Reading a nanobody interface with a WYL domain protein

The target is a WYL domain-containing protein from Priestia koreensis, possibly just one domain of it.

Target sequence: MKKILQRALESDASVEIIYMDGNGTITQRTIIIHDIHPTYIKALCLMRNQTRVFSISNILAASMTKAKRKLA

Starting nanobody sequence: QVQLVESGGGVVQPGRSLRLSCAASGSISSIYDIGWYRQAPGKQRELVASIRIPTGQLNYADSVKGRFTISRDNSKNTMYLQMNSLKPEDTAVYYCYAPRVEYDGGYYDYVGDYWGQGTQVTVSS

Structure prediction before any mutation:
Amino acid sequence: MKKILQRALESDASVEIIYMDGNGTITQRTIIIHDIHPTYIKALCLMRNQTRVFSISNILAASMTKAKRKLA
Amino acid sequence: QVQLVESGGGVVQPGRSLRLSCAASGSISSIYDIGWYRQAPGKQRELVASIRIPTGQLNYADSVKGRFTISRDNSKNTMYLQMNSLKPEDTAVYYCYAPRVEYDGGYYDYVGDYWGQGTQVTVSS
Repeated sequence: MKKILQRALESDASVEIIYMDGNGTITQRTIIIHDIHPTYIKALCLMRNQTRVFSISNILAASMTKAKRKLA
Repeated sequence: QVQLVESGGGVVQPGRSLRLSCAASGSISSIYDIGWYRQAPGKQRELVASIRIPTGQLNYADSVKGRFTISRDNSKNTMYLQMNSLKPEDTAVYYCYAPRVEYDGGYYDYVGDYWGQGTQVTVSS
């Protein structure tokens, strides 16, 4: 898990996560990671355009999105 | 607003113990984690131990597992770090830290950070 999150942070790539929220609901979000902490991440949630904290233990799956080039 | 104040640092010999305190003034319902980071001279700040406020789950850095214990006294709005079997490599400024959040429908919106001023711990013979 942390390896894919770290690669996404370093490449400024978006990540699609399957996440269990605080109500126990399984959700899918596309995020851009800003910081990785030992037990949580700070990431921009693209759906809401809002920086959020995500517990790493609640990230059930993660996949870097393809074909998105970072524009200058 | 929440203000974090550390205390309990000092100079001790290797093998001895210290207990750090972090007192929070204000409401802690807007905090996601509360914990301790440390920074030695010339090094990056590193996590030592933390409590996830919504769940009570504890986390420790591998370098301190079995020696340090984090705990919380809700009646005093205070977090503690019991540091046993101290080593010279534990020498650092210890900071209390809490990310600020707002709960929104199962998610925690990040709004900033609280940091304490730091307390020096020196382990030297």

The target's site spans strands carrying Tyr19, Asp21, Thr27, Arg29, Tyr40, Lys42 and Gln50 through Ser55, with loops at Gly22 to Asn23 and His37 to Thr39. Numbering is sequential along each chain, not by an antibody scheme. All structures and outcomes here are computed, not measured.

Each step mutates the nanobody and is compared with the working design, the best so far.

Q: In CDR1, Tyr32 rests against the target's Tyr40 and Val53 and hydrogen bonds to the backbone of its Ser55. What does Tyr32Lys do?

A: It is strongly disfavored by the calculation, and no reliable binding arrangement emerges. A flexible, charged chain is probably a poor substitute for a ring on this largely nonpolar patch.

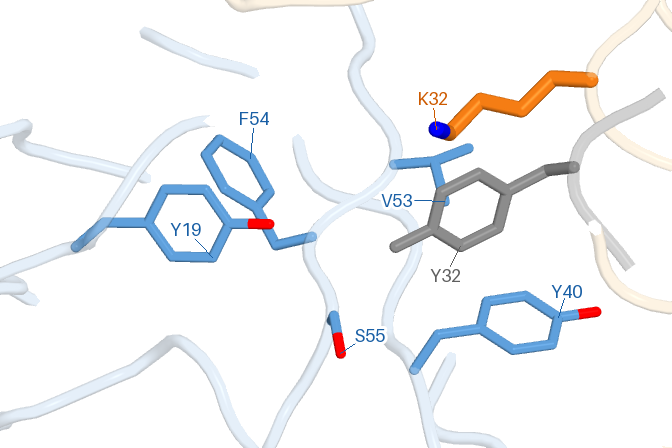
Tyr32Lys near target Tyr40, Val53 and Ser55, with the old side chain gray, the new one orange and target residues blue. The close-ups each come from a single predicted structure, whose polar contacts are dashed; the text counts only contacts that most of the models share.

Q: In CDR3, Asp104 forms a salt bridge with target Arg52. Tyr107 lies against target Tyr19, Asp21, Thr27, Arg29, Arg52 and Phe54, hydrogen bonding to Thr27 and Arg29. How do Asp104Ser and Tyr107Phe fare together?

A: The calculation favors the pair, and both join the working design. Ser104 has no lasting contact, while Phe107 keeps the same neighbors without the hydrogen bonds. The ring seems to matter more than its hydroxyl, though the contacts do not explain the gain.

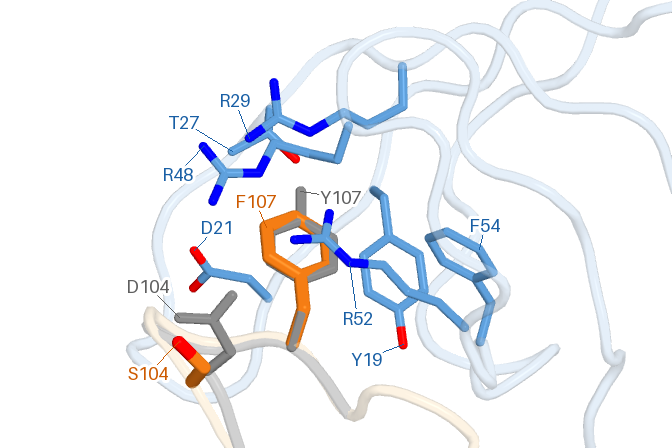
Tyr107Phe and Asp104Ser with target Tyr19, Thr27, Arg29, Arg52 and Phe54.

Q: Pro99, early in CDR3, leans on target Tyr40. What happens with Pro99Arg?

A: This mutation is heavily disfavored, leaving the complex uncertain. Arginine may be too long for the spot, and its charge would sit near target Lys42.

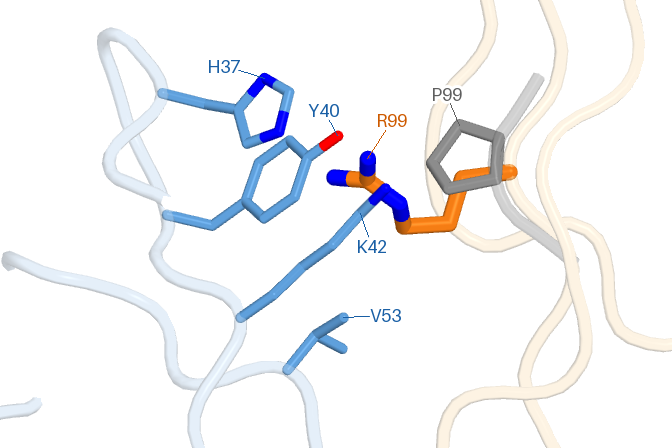
Pro99Arg overlaid on the earlier design's pose, with target Tyr40, Lys42 and Val53.

Q: With the same proline against target Tyr40, what about Pro99Leu?

A: Leucine is favored by the calculation and is carried forward. It touches both Tyr40 and Val53, probably covering the nonpolar patch more fully. That appears to outweigh some losses: the binder's Tyr32 and Asp33 ease away from Tyr40, and Tyr32 gives up its bond to Ser55.

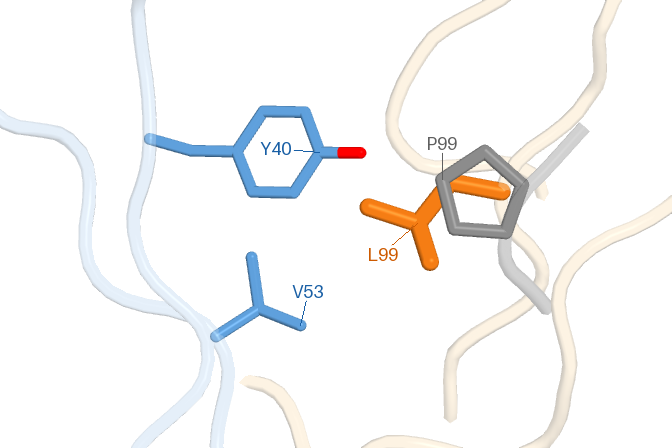
Pro99Leu with target Tyr40 and Val53.

Q: Asp33 in CDR1 now only grazes target Thr39 and Tyr40, while Leu99 meets Tyr40 and Val53. What follows from Asp33Leu with Leu99Val?

A: The pair is disfavored. Leu33 and the binder's Tyr32 both settle against Tyr40, but Val99 no longer reaches Val53, and the binder's Arg52 loses a hydrogen bond to Thr39. The shorter reach of valine may contribute, though the two mutations cannot be separated.

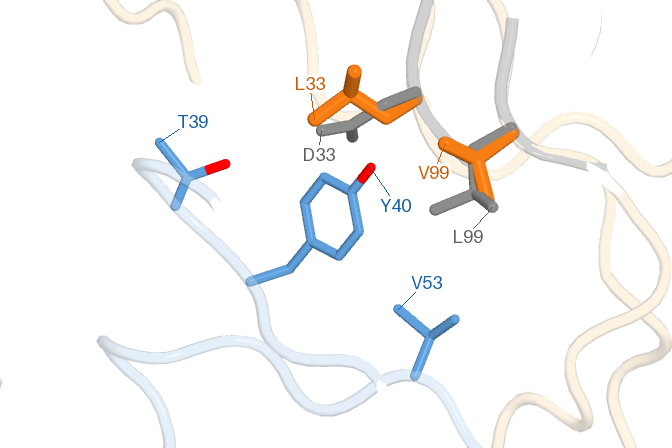
Leu99Val and Asp33Leu with target Thr39, Tyr40 and Val53.

Q: Glu102 in CDR3 makes no lasting contact with the target. Does Glu102Tyr matter?

A: The calculation is essentially indifferent, so the working design stays as it is. Tyrosine finds no partner either, which suggests that this position lies outside the interface.

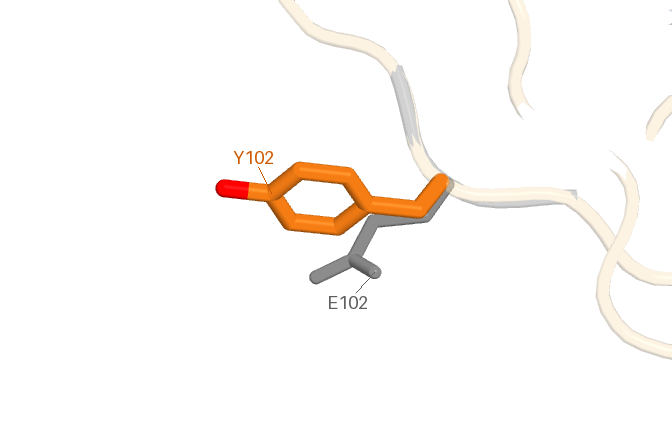
Glu102Tyr, with no target residue near enough to draw.

Q: In CDR3, Leu99 covers target Tyr40 and Val53, and Phe107 fills the pocket by Tyr19 and Phe54. Tyr110 lies along target Lys42, Thr51 and Val53, bonding backbone to backbone with Thr51. What do Leu99Phe, Phe107Gly and Tyr110Leu do?

A: Together they are strongly disfavored, and the model cannot place the binder with confidence. Glycine would leave the pocket empty, a plausible cause, but any of the three could contribute.

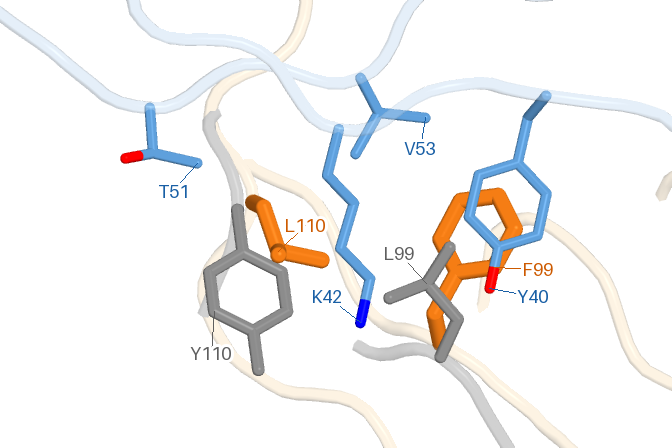
Tyr110Leu and Leu99Phe with target Tyr40, Lys42, Thr51 and Val53.

Q: Tyr32 at this point rests on target Val53. How does Tyr32Leu compare?

A: The calculation disfavors it. Leu32 only brushes Val53. The binder's Arg52 loses its bond to Thr39, although framework Tyr37 regains one to target His37. Nonpolar character alone seems insufficient here, and the ring's reach or flat shape probably counts.

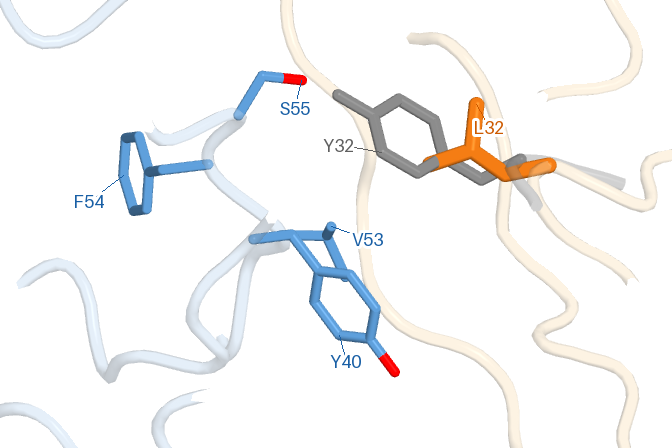
Tyr32Leu with target Tyr40, Val53, Phe54 and Ser55.

Q: Leu99 touches target Tyr40 and Val53, and Tyr110 touches Lys42, Thr51 and Val53. What comes of Leu99His with Tyr110Ser?

A: This combination is disfavored by a wide margin and yields no dependable model of the complex. Both replacements are more polar and serine is much smaller, so the binder probably loses nonpolar cover around Val53.

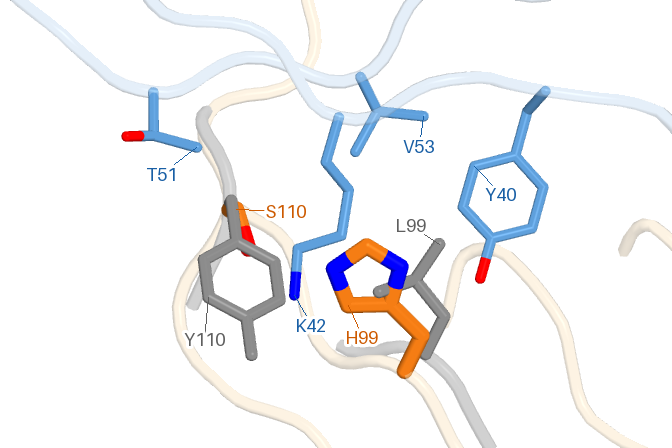
Tyr110Ser and Leu99His with target Tyr40, Lys42, Thr51 and Val53.

Q: The binder's Arg52, in CDR2, hydrogen bonds to target Thr39 and Ser55. Ile31 in CDR1 and Glu102 have no regular partners. How do Ile31Leu, Arg52Tyr and Glu102Tyr fare?

A: The calculation favors the trio, and all three enter the working design. Tyr52 lies against Thr39 and Tyr40 while still bonding to Ser55, and Leu31 and Tyr102 remain unengaged. The binder's Tyr32 and Asp33 return to Tyr40, with Asp33 adding a hydrogen bond. Meanwhile its Asn59 leaves Thr39, and its Tyr97 and Tyr103 lose bonds to Tyr40 and Asn23. Tyr52 is the likeliest contributor, offering both a ring and a hydroxyl, but it is not tested alone.

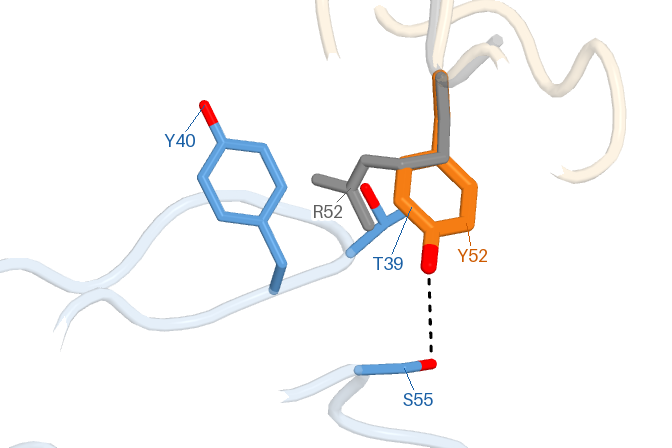
Arg52Tyr with target Thr39, Tyr40 and Ser55, the old binder overlaid on the new pose.

Q: Phe107 sits among target Tyr19, Asp21, Thr27, Arg29, Arg52 and Phe54. What does Phe107Arg do there?

A: Arginine is disfavored by the calculation. Of those neighbors it keeps only Arg52, and its positive charge comes close to target Arg48 and Arg52. The binder's Asp109 loses its salt bridge to Arg52, and Leu99 and Tyr103 slip from Lys42 and Gly22. Repulsion and lost ring packing probably both contribute.

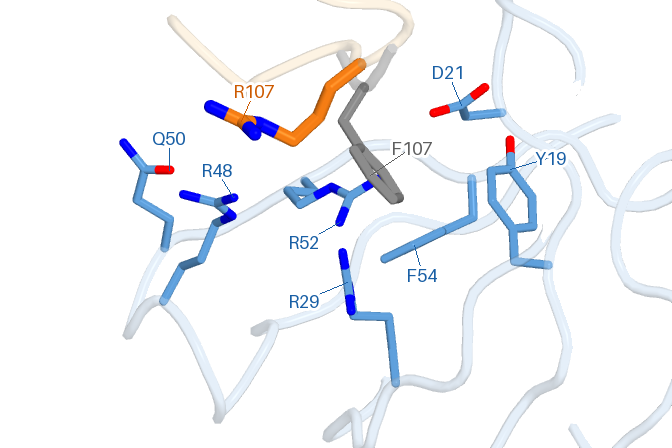
Phe107Arg with target Tyr19, Arg29, Arg48, Arg52 and Phe54.

Q: Asn59 in CDR2 touches target Pro38, Phe107 occupies its pocket, and Tyr110 meets Lys42 and Thr51. What about Asn59Tyr, Phe107Ile and Tyr110Arg?

A: The set is heavily disfavored, with no trustworthy placement of the binder. Isoleucine may fill the pocket poorly, and Arg110 would bring positive charge toward Lys42, though the individual effects are unknown.

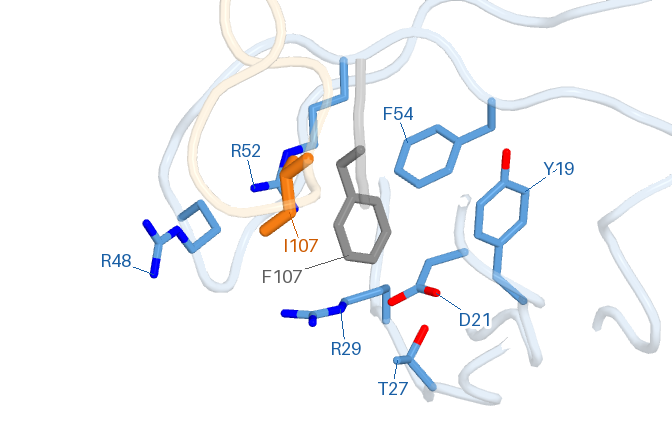
Phe107Ile overlaid on the earlier design's pose, with target Tyr19, Arg29, Arg52 and Phe54.

Q: Tyr32 contacts target Tyr40 and Val53, while Tyr110 runs along Lys42 and Thr51. What happens with Tyr32Lys and Tyr110Arg?

A: The calculation strongly disfavors them and settles on no clear complex. Lys32 had a similar effect alone in the first step, so this says little about Arg110 itself.

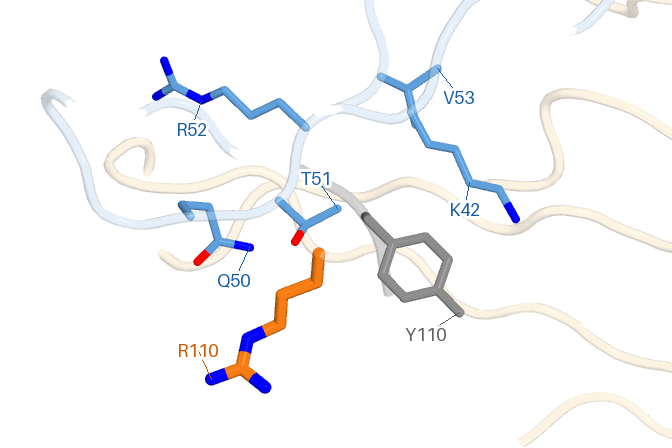
Tyr110Arg overlaid on the earlier design's pose, with target Lys42, Thr51 and Arg52.

Q: Tyr103 in CDR3 touches target Gly22. How is Tyr103Lys received?

A: It is neither favored nor disfavored to any clear degree, and is not kept. Lys103 has no persistent partner, so the contact with this target loop seems dispensable.

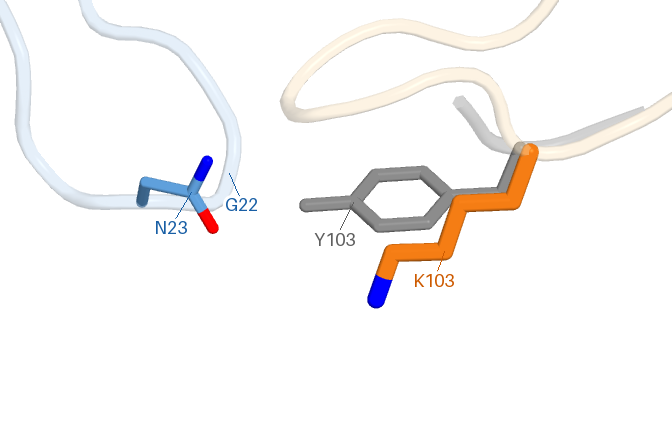
Tyr103Lys with target Gly22 and Asn23.

Q: Tyr32 meets target Tyr40 and Val53, Gln57 in CDR2 meets Thr39, and Leu99 spans Tyr40, Lys42 and Val53. What do Tyr32Thr, Gln57His and Leu99Ile bring?

A: They are sharply disfavored by the calculation. His57 still touches Thr39, but Thr32 disengages and Ile99 keeps only Tyr40. The binder's Tyr52 picks up Val53 and Ser55, while Tyr103 leaves Gly22. Threonine and isoleucine branch close to the backbone and may lack the reach to cover this patch.

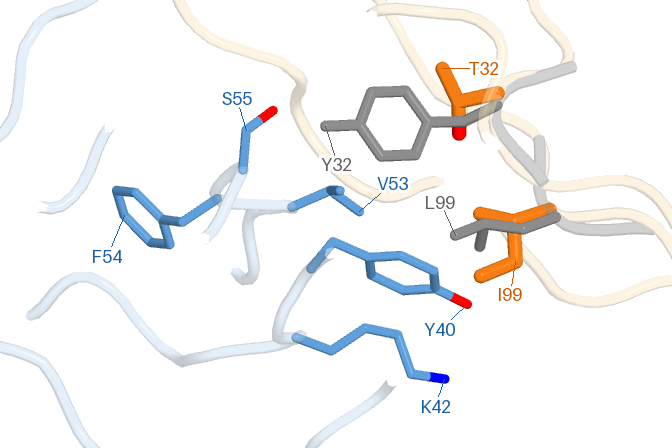
Leu99Ile and Tyr32Thr with target Tyr40, Lys42 and Val53.

Q: In CDR3, Gly105 skims target Asp21 and Asn23, and Tyr108 bonds backbone to backbone with Val53. Asp109 touches Gln50 and forms a salt bridge with target Arg52. How do Gly105Tyr, Tyr108Asn and Asp109Glu fare?

A: The calculation disfavors the group. Tyr105 still only skims the target, Asn108 keeps the backbone bond, and Glu109 keeps the salt bridge while lying against Arg52 instead of Gln50. Leu99 loses touch with Lys42. These modest shifts leave the cause unclear.

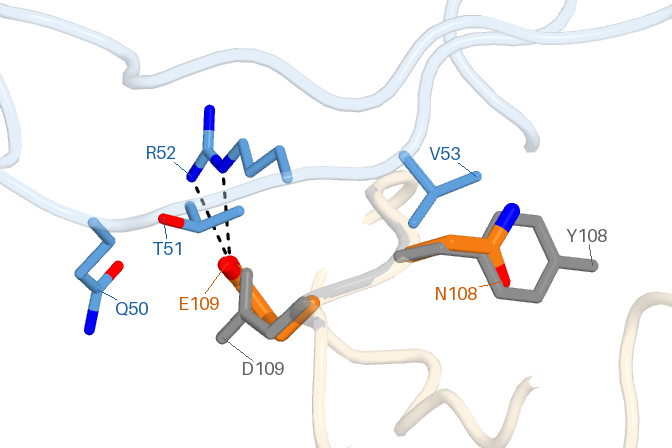
Asp109Glu and Tyr108Asn with target Gln50, Arg52 and Val53.

Q: Gly106 in CDR3 bonds backbone to backbone with target Gly22. Tyr110 does the same with Thr51 and lies against Lys42 and Thr51. What results from Gly106Pro with Tyr110Leu?

A: The pair is strongly disfavored, even though both backbone bonds survive. Leu110 keeps the same neighbors and Pro106 adds contact with Asp21, while Leu99 and Tyr103 lose Lys42 and Gly22. The contacts hardly explain so large a drop. Proline may strain the loop, or leucine may cover less surface than the ring.

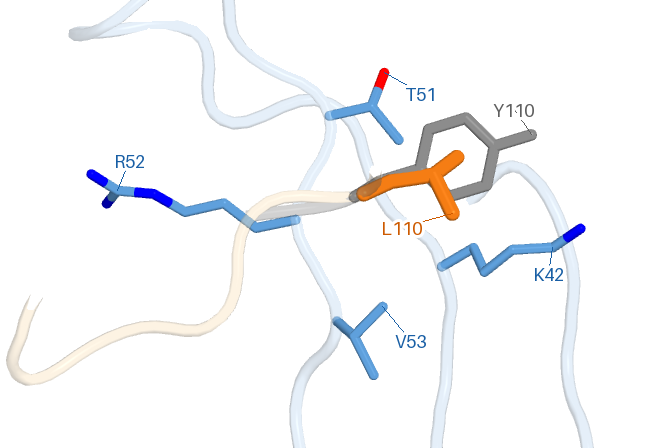
Tyr110Leu with target Lys42, Thr51, Arg52 and Val53.

The best design overall carries Ile31Leu, Arg52Tyr, Pro99Leu, Glu102Tyr, Asp104Ser and Tyr107Phe. The calculation strongly favors it over the start, and its interface is predicted with confidence.

Final sequence: QVQLVESGGGVVQPGRSLRLSCAASGSISSLYDIGWYRQAPGKQRELVASIYIPTGQLNYADSVKGRFTISRDNSKNTMYLQMNSLKPEDTAVYYCYALRVYYSGGFYDYVGDYWGQGTQVTVSS

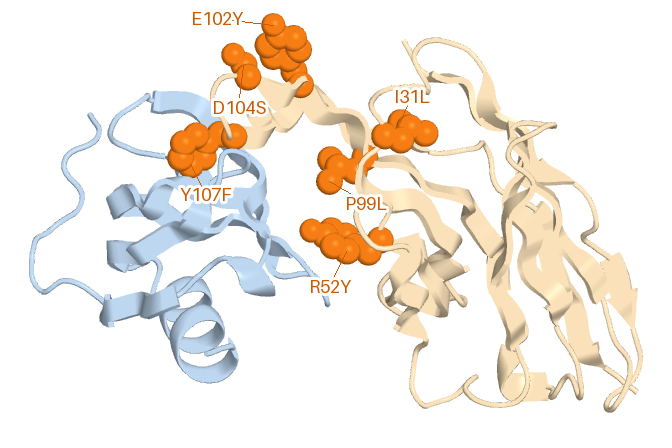
The final complex, with the target pale blue, the binder pale orange and side chains that differ from the start as orange spheres.

What does this target want? The predictions favor covering its Tyr40 and Val53 with an aromatic ring at binder position 32 and a leucine at 99, with a tyrosine at 52 probably helping beside Thr39 and Ser55. They favor an uncharged ring at 107, in the pocket by target Tyr19 and Phe54, where no hydroxyl is needed.

The favored designs also keep backbone bonds from binder positions 106, 108 and 110, and salt bridges from Asp109 and Asp113 to target Arg52 and Lys42. Tyrosine looks safest at 110, although it is only ever replaced alongside other mutations. Positions 102 and 103 appear tolerant.

The predictions argue against positive charge at 32, 99 and 107, and against giving up the ring at 32 or 107. More tentatively, they disfavor side chains that branch close to the backbone at 99.